# Fitting a nanobody to a Lactococcus primase/polymerase

This site on the bifunctional DNA primase/polymerase from Lactococcus poses a mixed chemical problem. Aromatic and aliphatic side chains lie close to glutamates and an accessible stretch of backbone, so a binder must cover oily surface without stranding polar groups. Every structure and effect described here is computed, and none is confirmed by experiment.

Target sequence, possibly a single domain: MTPKEQALNCINRGFSVIAGYPAGKSERAIIKGSSSGSLDEITVSEWFDEIPNRNIMINLRNSGLICFDLDQHQNGQNGRSVFSRLWNEHSEGEILSTYVEKTPTGNGLHVFFKVPKELFSQPIVRELADGVEIKTHFTPIYPSKRTDGDYIPLND

Starting nanobody: QVQLQESGGGLVQAGGSLRLSCAASGRTLRGAAFAWFRQTPGKEREFVAAIFRPVGLTLYADSVKGRLTISRGNAKNTVSLQMNVLKPDDTAVYYCAAIKLYFTYHEYYWGQGTQVTVSS

Predicted complex (target, then binder):
Amino acid sequence: MTPKEQALNCINRGFSVIAGYPAGKSERAIIKGSSSGSLDEITVSEWFDEIPNRNIMINLRNSGLICFDLDQHQNGQNGRSVFSRLWNEHSEGEILSTYVEKTPTGNGLHVFFKVPKELFSQPIVRELADGVEIKTHFTPIYPSKRTDGDYIPLND
Amino acid sequence: QVQLQESGGGLVQAGGSLRLSCAASGRTLRGAAFAWFRQTPGKEREFVAAIFRPVGLTLYADSVKGRLTISRGNAKNTVSLQMNVLKPDDTAVYYCAAIKLYFTYHEYYWGQGTQVTVSS
């Protein structure tokens, strides 16, 4: 799937898209003035027609999304394990049913949820537990690339 | 298929406390966020507090921070709202909501509401 195809898919889901630069050390860099993102098909198509291998980001707040960023820290905390334990302990066997990506190092995950607007009107803690962070501004998504790896979907 | 029952409402003097409880019946309320809303006559329903129950993330309206606390209840599929230092302005019908969260949408399920009346 090309960055343009994914960007248009995101717009069709009501997700606000931000164009980044091609892969490099500063993979989170975005086109100046675009951080609010766009839902406009013409605007987004032009960004990726101009430079087809741009990284793609989602403006989480303007898309009504939160993203759990589950890290594997060098010194021991496994955010994936912590999140899994909390989920299993309190969900009564419910299978996690949402979009998940592997992050570029291959050790971390991004877990996305659509949330009601009321939850976004409040400050949200950045760190829920050791290794479990919550992103609410913007984040790269598949098929974005970094020099140390790619964003890889684990489901559709 | 999801049924919510609120309890713990009533009449209390200003400065007093109440503890509201919300119990989900049935076994389909898994992975849900829970929220409390309140409504006074002539006004729209107002957000009070929420908990994403699986991971324990809590959120509060500014008007209630420090006085109201949402938490997981002791019983299975329950949440609580501890209400302290109550003011007459807290008088309202309090509704429990369950909110199923998905990737592209969410669904609300509402309780019947419980009256809280704070007298001066």
């Amino acid at each position: 799937m090309t960055p343009k195809e994914q960007a248009l898919n995101c717009i069709n889901r009501g997700f606000s898209v931000i164009a980044g630069y091609p892969a490099g050390k500063s993979e989170r860099a975005i086109i100046k003035g675009s951080s609010s993102g766009s839902l406009d098909e013409i605007t987004v198509s032009e960004w990726f027609d101009e430079i087809p291998n741009r990284n793609i980001m989602i403006n989480l707040r303007n898309s009504g999304l939160i993203c759990f960023d589950l890290d594997q820290h060098q010194n021991g905390q496994n955010g994936r394990s912590v999140f899994s334990r909390l989920w299993n302990e309190h969900s009564e066997g419910e299978i996690l049913s949402t979009y998940v990506e592997k992050t570029p190092t291959g050790n971390g995950l991004h877990v996305f949820f659509k949330v009601p607007k009321e939850l976004f009107s409040q400050p949200i803690v950045r760190e829920l537990a050791d290794g479990v962070e919550i992103k609410t501004h913007f984040t790269p998504i598949y098929p974005s690339k970094r020099t140390d790896g790619d964003y890889i979907p684990l489901n559709d | 298929q999801v049924q919510l029952q609120e309890s713990g409402g009533g009449l209390v003097q200003a400065g007093g406390s109440l503890r509201l409880s919300c119990a989900a019946s049935g076994r389909t309320l898994r992975g849900a966020a829970f929220a409390w809303f309140r409504q006074t006559p002539g006004k729209e329903r107002e957000f009070v507090a929420a908990i994403f129950r699986p991971v324990g993330l809590t959120l509060y309206a500014d008007s209630v921070k420090g006085r109201l606390t949402i938490s997981r209840g002791n019983a299975k599929n329950t949440v609580s709202l501890q209400m302290n230092v109550l003011k007459p302005d807290d008088t309202a019908v309090y509704y429990c909501a369950a909110i199923k969260l998905y990737f592209t949408y969410h669904e609300y399920y509402w309780g019947q509401g419980t009256q809280v009346t704070v007298s001066s």

Numbering runs sequentially along each chain and follows no antibody scheme. Each variant is compared with the working design, the best found up to that point, beginning with the starting nanobody.

## Tyr102Phe+Thr104Val

Scoring Tyr102Phe+Thr104Val suggests much poorer binding, so the working design stays. Each replacement removes a hydroxyl from CDR3. Phe102 keeps the backbone-to-backbone hydrogen bond with target Lys114, and Val104 still lies against target Arg13 and Phe15. Nearby, however, binder Leu101 leaves target Val115, and the backbone of binder Phe103 loses its hydrogen bond to target Thr98. The loop seems to seat less well, though neither replacement can be singled out.

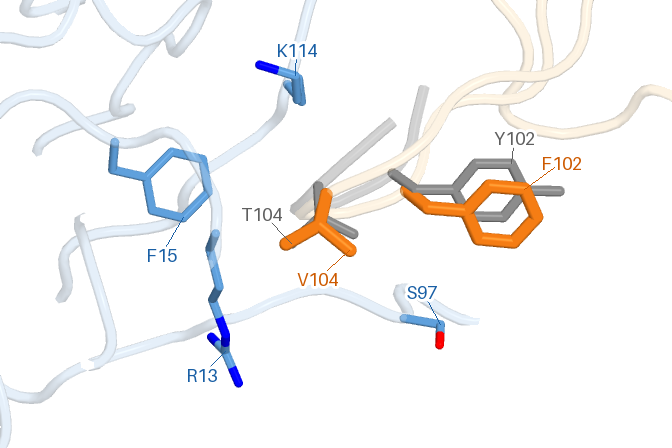
Tyr102Phe and Thr104Val near target Arg13, Phe15, Ser97 and Lys114, with old side chains gray, new ones orange and target residues blue. Here and below, any dashes link polar atoms that lie close in one sampled model; the description keeps to bonds found in a majority of the models.

## Gly31Ser+Tyr102Trp

In the Gly31Ser+Tyr102Trp variant, the predicted hold on the target is far weaker, and the pair is dropped. In CDR1, Ser31 rests on target Trp87 and Glu94, which glycine only grazed. Trp102 loses the backbone bond to target Lys114, and the neighboring contacts with target Val115 and Thr98 disappear again. The larger indole may push CDR3 out of register with the target strand.

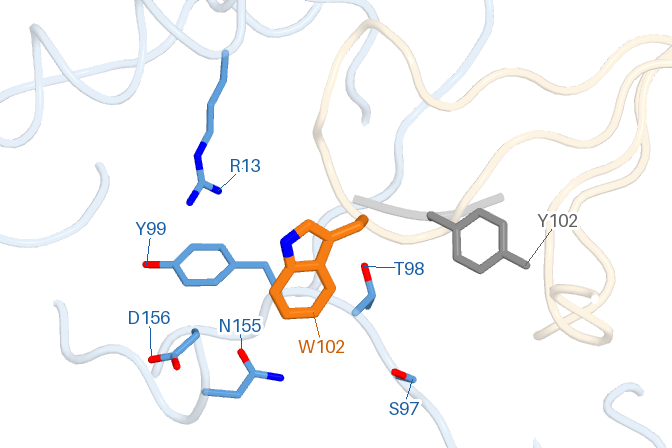
Tyr102Trp with target Arg13, Ser97, Thr98 and Tyr99.

## Ala32Asn+His106Tyr

What Ala32Asn+His106Tyr does to predicted binding is strengthen it, and this becomes the working design. In CDR1, Asn32 brushes target Trp87, Glu94 and Phe113, where alanine made no steady contact. In CDR3, Tyr106 covers target Lys114, Val115 and Pro116 as histidine did, perhaps more fully with its larger ring. Framework Arg72 also gains a salt bridge to target Glu92. The benefit could come from either replacement or both.

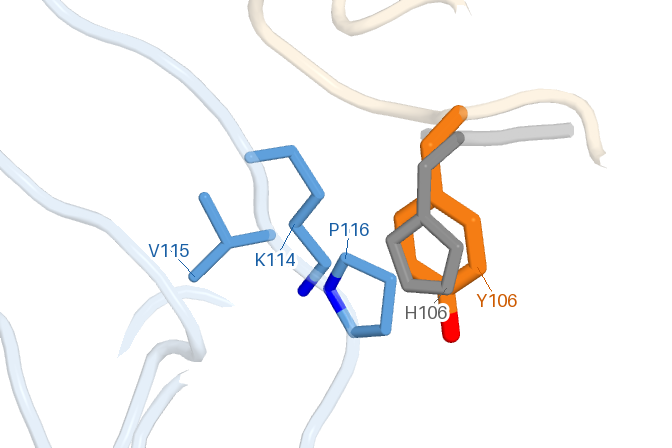
His106Tyr with target Lys114, Val115 and Pro116.

## Phe103Leu+Tyr108Phe

The predicted consequence of Phe103Leu+Tyr108Phe is greatly weakened binding, and neither replacement is kept. Binder Phe103 sits among the target aromatics Phe15, Tyr99 and Phe112. Leucine retains the first two and the backbone bond to target Thr98, but no longer reaches Phe112. Position 108, also in CDR3, packs against target Pro116 with either ring. The contacts point toward an underfilled aromatic cluster, although the pairing leaves this an inference.

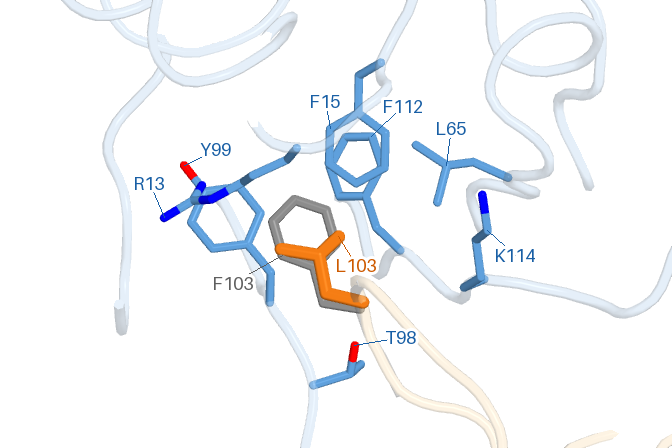
Phe103Leu with target Phe15, Thr98, Tyr99 and Phe112.

## Phe52Leu+Lys100Met

For Phe52Leu+Lys100Met, predicted affinity is similar to that of the working design, which remains in place. In CDR2, Leu52 trades the ring's contacts with target Phe68 and Phe113 for one with Leu119. In CDR3, neutral Met100 gives up lysine's salt bridge to target Glu94. Binder Arg53 and Arg72 release target Glu92 while binder Lys76 takes it up. Either these charge pairs matter little individually, or gains and losses cancel.

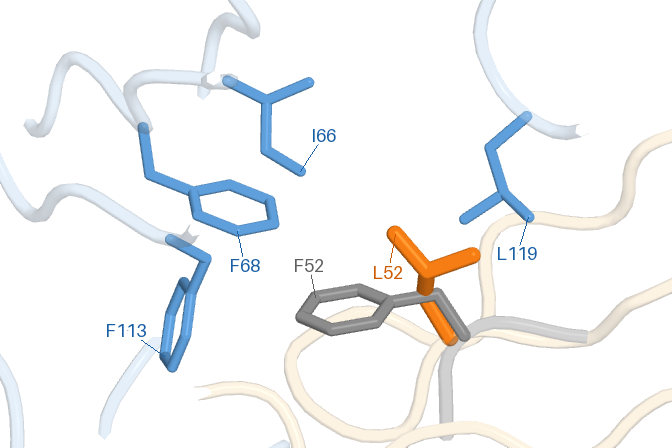
Phe52Leu with target Ile66, Phe68, Phe113 and Leu119.

## Leu101Thr+Phe103Ala

Assessed against the target, Leu101Thr+Phe103Ala is predicted to bind far less strongly than the working design and is set aside. Thr101 touches target Lys114 in place of the hydrophobic Phe113 and Val115. Ala103 keeps its backbone bond to target Thr98 and its contact with Tyr99, but leaves Phe15 and Phe112. Both replacements strip nonpolar bulk from CDR3, and the surviving hydrogen bond apparently cannot compensate.

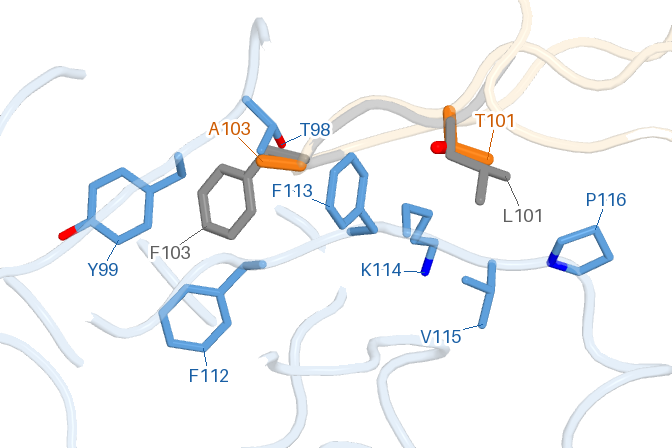
Leu101Thr and Phe103Ala with target Thr98, Tyr99, Phe112, Phe113 and Val115.

## Phe103Tyr

Scoring Phe103Tyr suggests essentially unchanged binding, so phenylalanine stays. Tyrosine preserves the packing with target Phe15, Tyr99 and Phe112 and the backbone bond to Thr98, and adds packing with Arg13 and Thr98. Set beside the leucine and alanine variants, this suggests that the ring is the useful feature, with room for a hydroxyl but no clear reward for it.

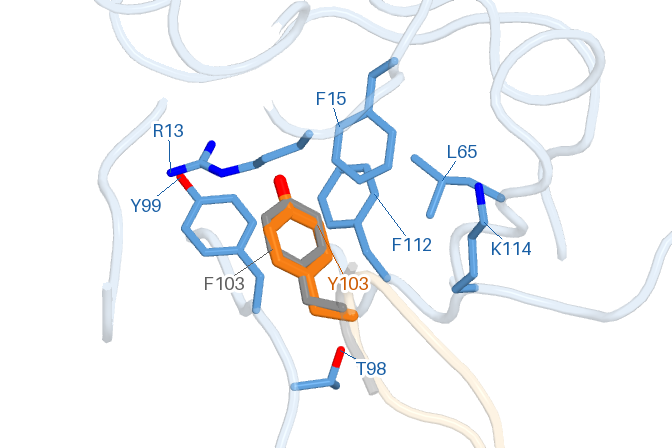
Phe103Tyr with target Arg13, Phe15, Thr98, Tyr99 and Phe112.

## Leu57Gly+Tyr106Arg

With Leu57Gly+Tyr106Arg, the modelled hold on the target is much weaker, and the pair is discarded. Leu57 in CDR2 packs against target Ile134, which glycine hardly reaches. Arg106 still spans target Lys114, Val115 and Pro116, but brings a positive charge near that lysine. Binder Phe52 also leaves target Phe113. An emptied hydrophobic space, a looser CDR2 or charge repulsion could each contribute.

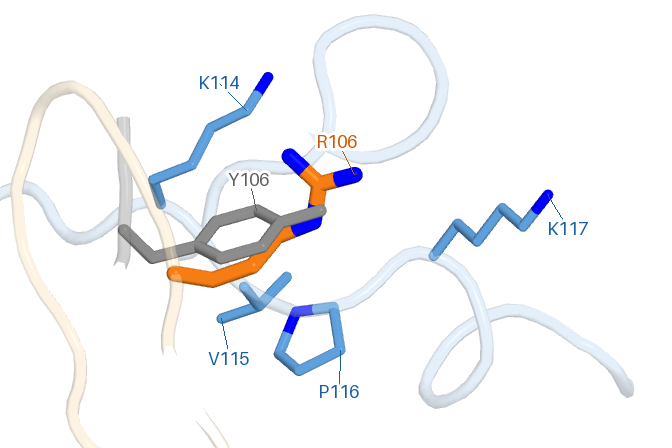
Tyr106Arg with target Lys114, Val115, Pro116 and Lys117.

## Pro54Val

What Pro54Val does to computed binding is improve it, and valine joins the working design. Proline at this CDR2 position packs against target Trp87, while valine engages both Trp87 and Leu86 on the same helix. The surrounding loop adjusts too: binder Leu57 gains target Leu128, and binder Phe52 moves from target Phe68 and Phe113 to Leu119. The gain belongs to this single replacement, probably through a better nonpolar fit, release of proline's backbone constraint, or both.

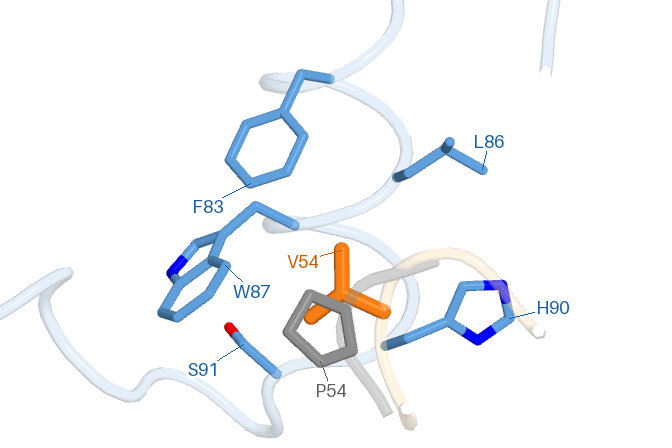
Pro54Val with target Phe83, Leu86, Trp87 and His90.

## Arg30Val+Phe52Val

The expected consequence of Arg30Val+Phe52Val is weakened binding, so the working design stands. Arg30 in CDR1 lies against target Glu94, and valine offers neither its reach nor its complementary charge. Binder Phe52 rests on target Ile66 and Leu119, whereas Val52 only skims Leu119. Both side chains plausibly become too short for their partners.

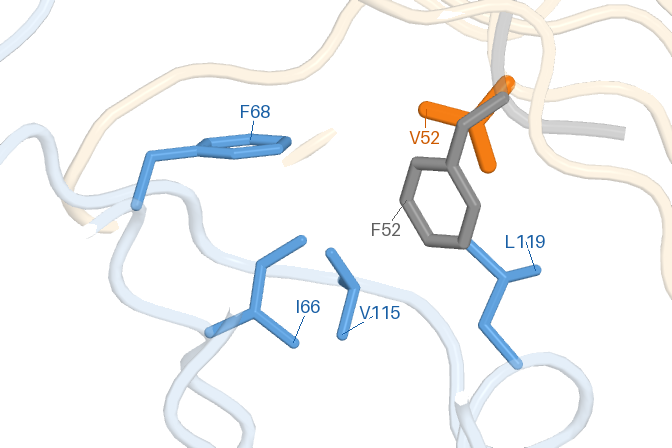
Phe52Val with target Ile66, Phe68, Val115 and Leu119.

## Ala33Val+Phe52Leu

For Ala33Val+Phe52Leu, predicted affinity is higher, and both replacements are carried forward. Val33 in CDR1 makes only glancing contact with target Leu119, as alanine did. Leu52 packs against target Phe68 in place of Ile66 and Leu119. Binder Val54 gains target Phe83 and binder Leu57 gains target Ile124, although binder Arg53 loses its polar links to target Ser91 and Glu94.

CDR2 seems to settle better onto the hydrophobic surface. Leu52 brought no net gain alongside Lys100Met, however, so its value may depend on Val33, Val54 or retaining Lys100.

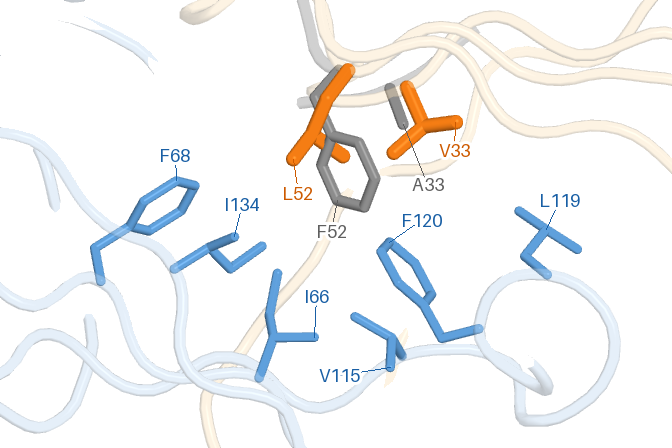
Ala33Val and Phe52Leu with target Ile66, Phe68, Leu119 and Phe120.

## Leu29Gln

The Leu29Gln variant is predicted to bind about as strongly as the working design, and leucine is retained. Either side chain at this CDR1 position lies against target Glu92, and the amide adds no hydrogen bond. Some CDR2 contacts with target Phe83 and Leu128 lapse without evident cost. Position 29 appears tolerant of polarity, as expected at an interface edge.

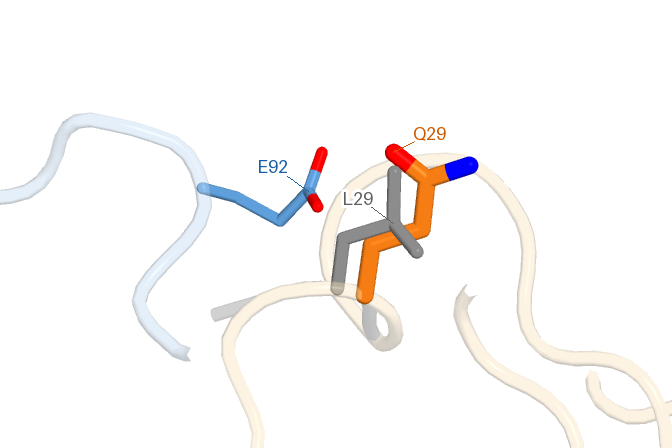
Leu29Gln with target Glu92.

## Leu52Val+Val54Arg

Scoring Leu52Val+Val54Arg suggests poorer binding, and the pair is not adopted. Val52 touches target Trp87 instead of Phe68. Arg54 keeps target Leu86 but loses Phe83 and Trp87, and forms no salt bridge in return. Binder Val55 also leaves target Phe68. CDR2 appears to shift on the aromatic patch, whether from the shorter residue at 52 or the long, charged one at 54.

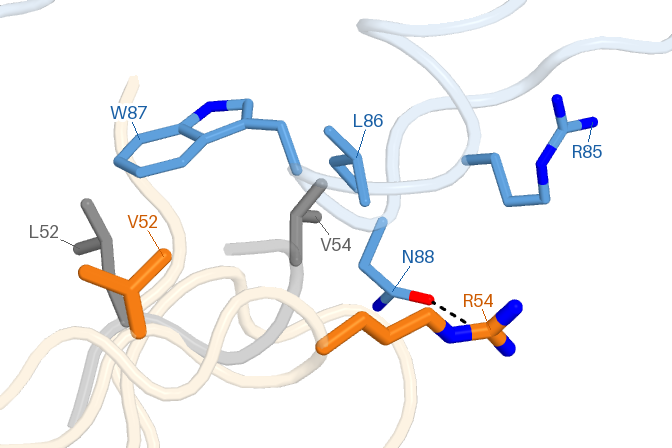
Leu52Val and Val54Arg with target Arg85, Leu86, Trp87 and Asn88, the old binder laid onto the new pose.

## Leu57Met+Tyr106Val

In the Leu57Met+Tyr106Val variant, the predicted grip is weaker, leaving the working design as it is. Met57 keeps target Ile124 and Leu128 and adds Ile134, though binder Val55 and Leu59 lose target Phe83 and Ile124, respectively. Val106 holds target Lys114 and Val115 but falls short of Pro116. Aromatic rings stack well on proline, so that loss is a plausible cause, but methionine may share the cost.

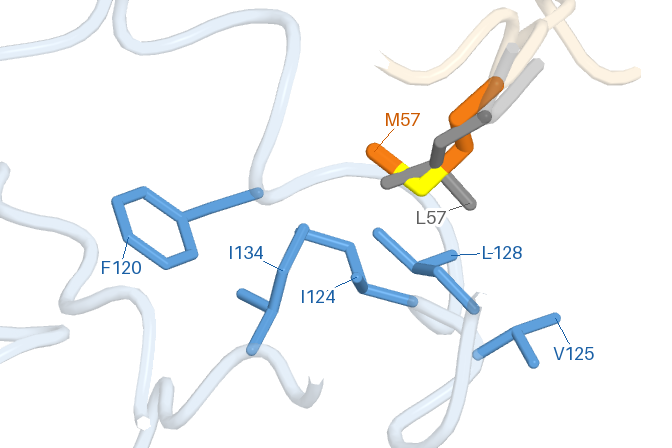
Leu57Met with target Phe120, Ile124, Leu128 and Ile134.

## Val54Met+Leu101Tyr

What Val54Met+Leu101Tyr does to predicted binding is weaken it sharply, and neither replacement is kept. Met54 retains target Trp87 but swaps Phe83 and Leu86 for Phe68 and Phe113. Tyr101 keeps target Phe113 but exchanges Val115 for Lys114. Meanwhile, binder Leu57 comes away from target Ile124 and Leu128. With both larger side chains reaching Phe113, crowding may displace the binder.

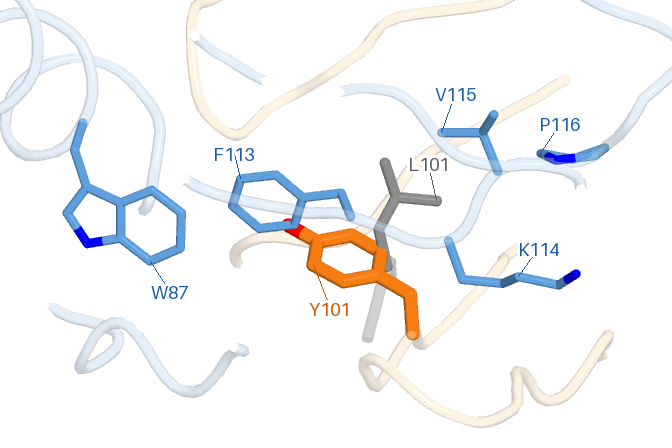
Leu101Tyr with target Trp87, Phe113, Lys114, Val115 and Pro116.

## Tyr108Phe

The computed consequence of Tyr108Phe is preserved binding, and tyrosine stays. The ring still packs against target Pro116, while the hydrogen bond to target Glu118 goes with the hydroxyl. That bond seems to add little, perhaps because water satisfies the glutamate equally well. This also points to Phe103Leu as the costly half of the earlier Phe103Leu+Tyr108Phe pair, though the background has since changed.

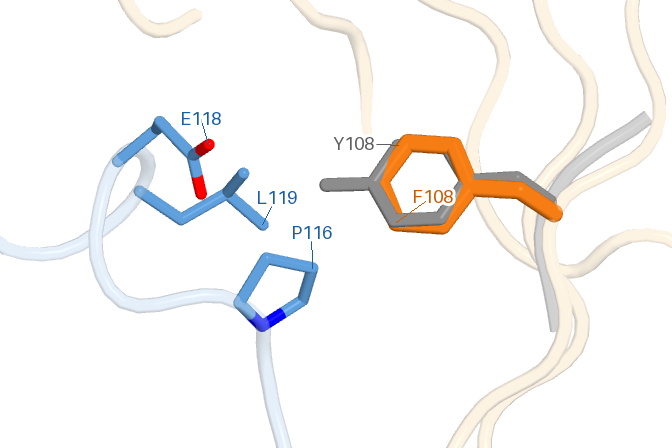
Tyr108Phe with target Pro116, Glu118 and Leu119.

## The resulting design and what the target wants

The best design overall carries Ala32Asn+Ala33Val+Phe52Leu+Pro54Val+His106Tyr. It is predicted to bind far better than the starting nanobody, with a confidently modelled interface.

Final sequence: QVQLQESGGGLVQAGGSLRLSCAASGRTLRGNVFAWFRQTPGKEREFVAAILRVVGLTLYADSVKGRLTISRGNAKNTVSLQMNVLKPDDTAVYYCAAIKLYFTYYEYYWGQGTQVTVSS

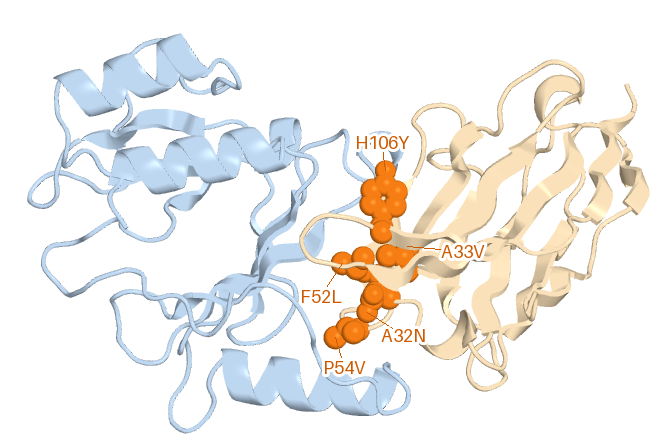
The whole final complex, with the target pale blue, the binder pale orange and side chains that differ from the start as orange spheres.

In CDR2, the predictions favor medium-sized aliphatic side chains. Binder Val54 has the clearest support and fits target Phe83, Leu86 and Trp87. Binder Leu52, Val55, Leu57 and Leu59 extend that cover across target Phe68, Leu119, Ile124 and Leu128. Variants with valine at 52, arginine or methionine at 54, or glycine or methionine at 57 fare worse, though each includes a second replacement.

In CDR3, the predictions favor phenylalanine or tyrosine at 103 against target Phe15, Tyr99 and Phe112, leucine at 101 against target Phe113 and Val115, and rings at 106 and 108 against target Pro116. Tyr102 and Thr104 are best retained, along with the loop's backbone hydrogen bonds to target Lys114 and Thr98. Shrinking 103, resizing 101 and removing the ring at 106 all accompany predicted losses, again in paired variants.

Around the edge, binder Arg30, Lys76 and Lys100 complement target Glu92 and Glu94, but such salt bridges come and go without tracking the outcome, and binder position 29 and the hydroxyl at 108 offer latitude. Above all, the predictions favor closely fitted nonpolar packing and an undisturbed CDR3 backbone.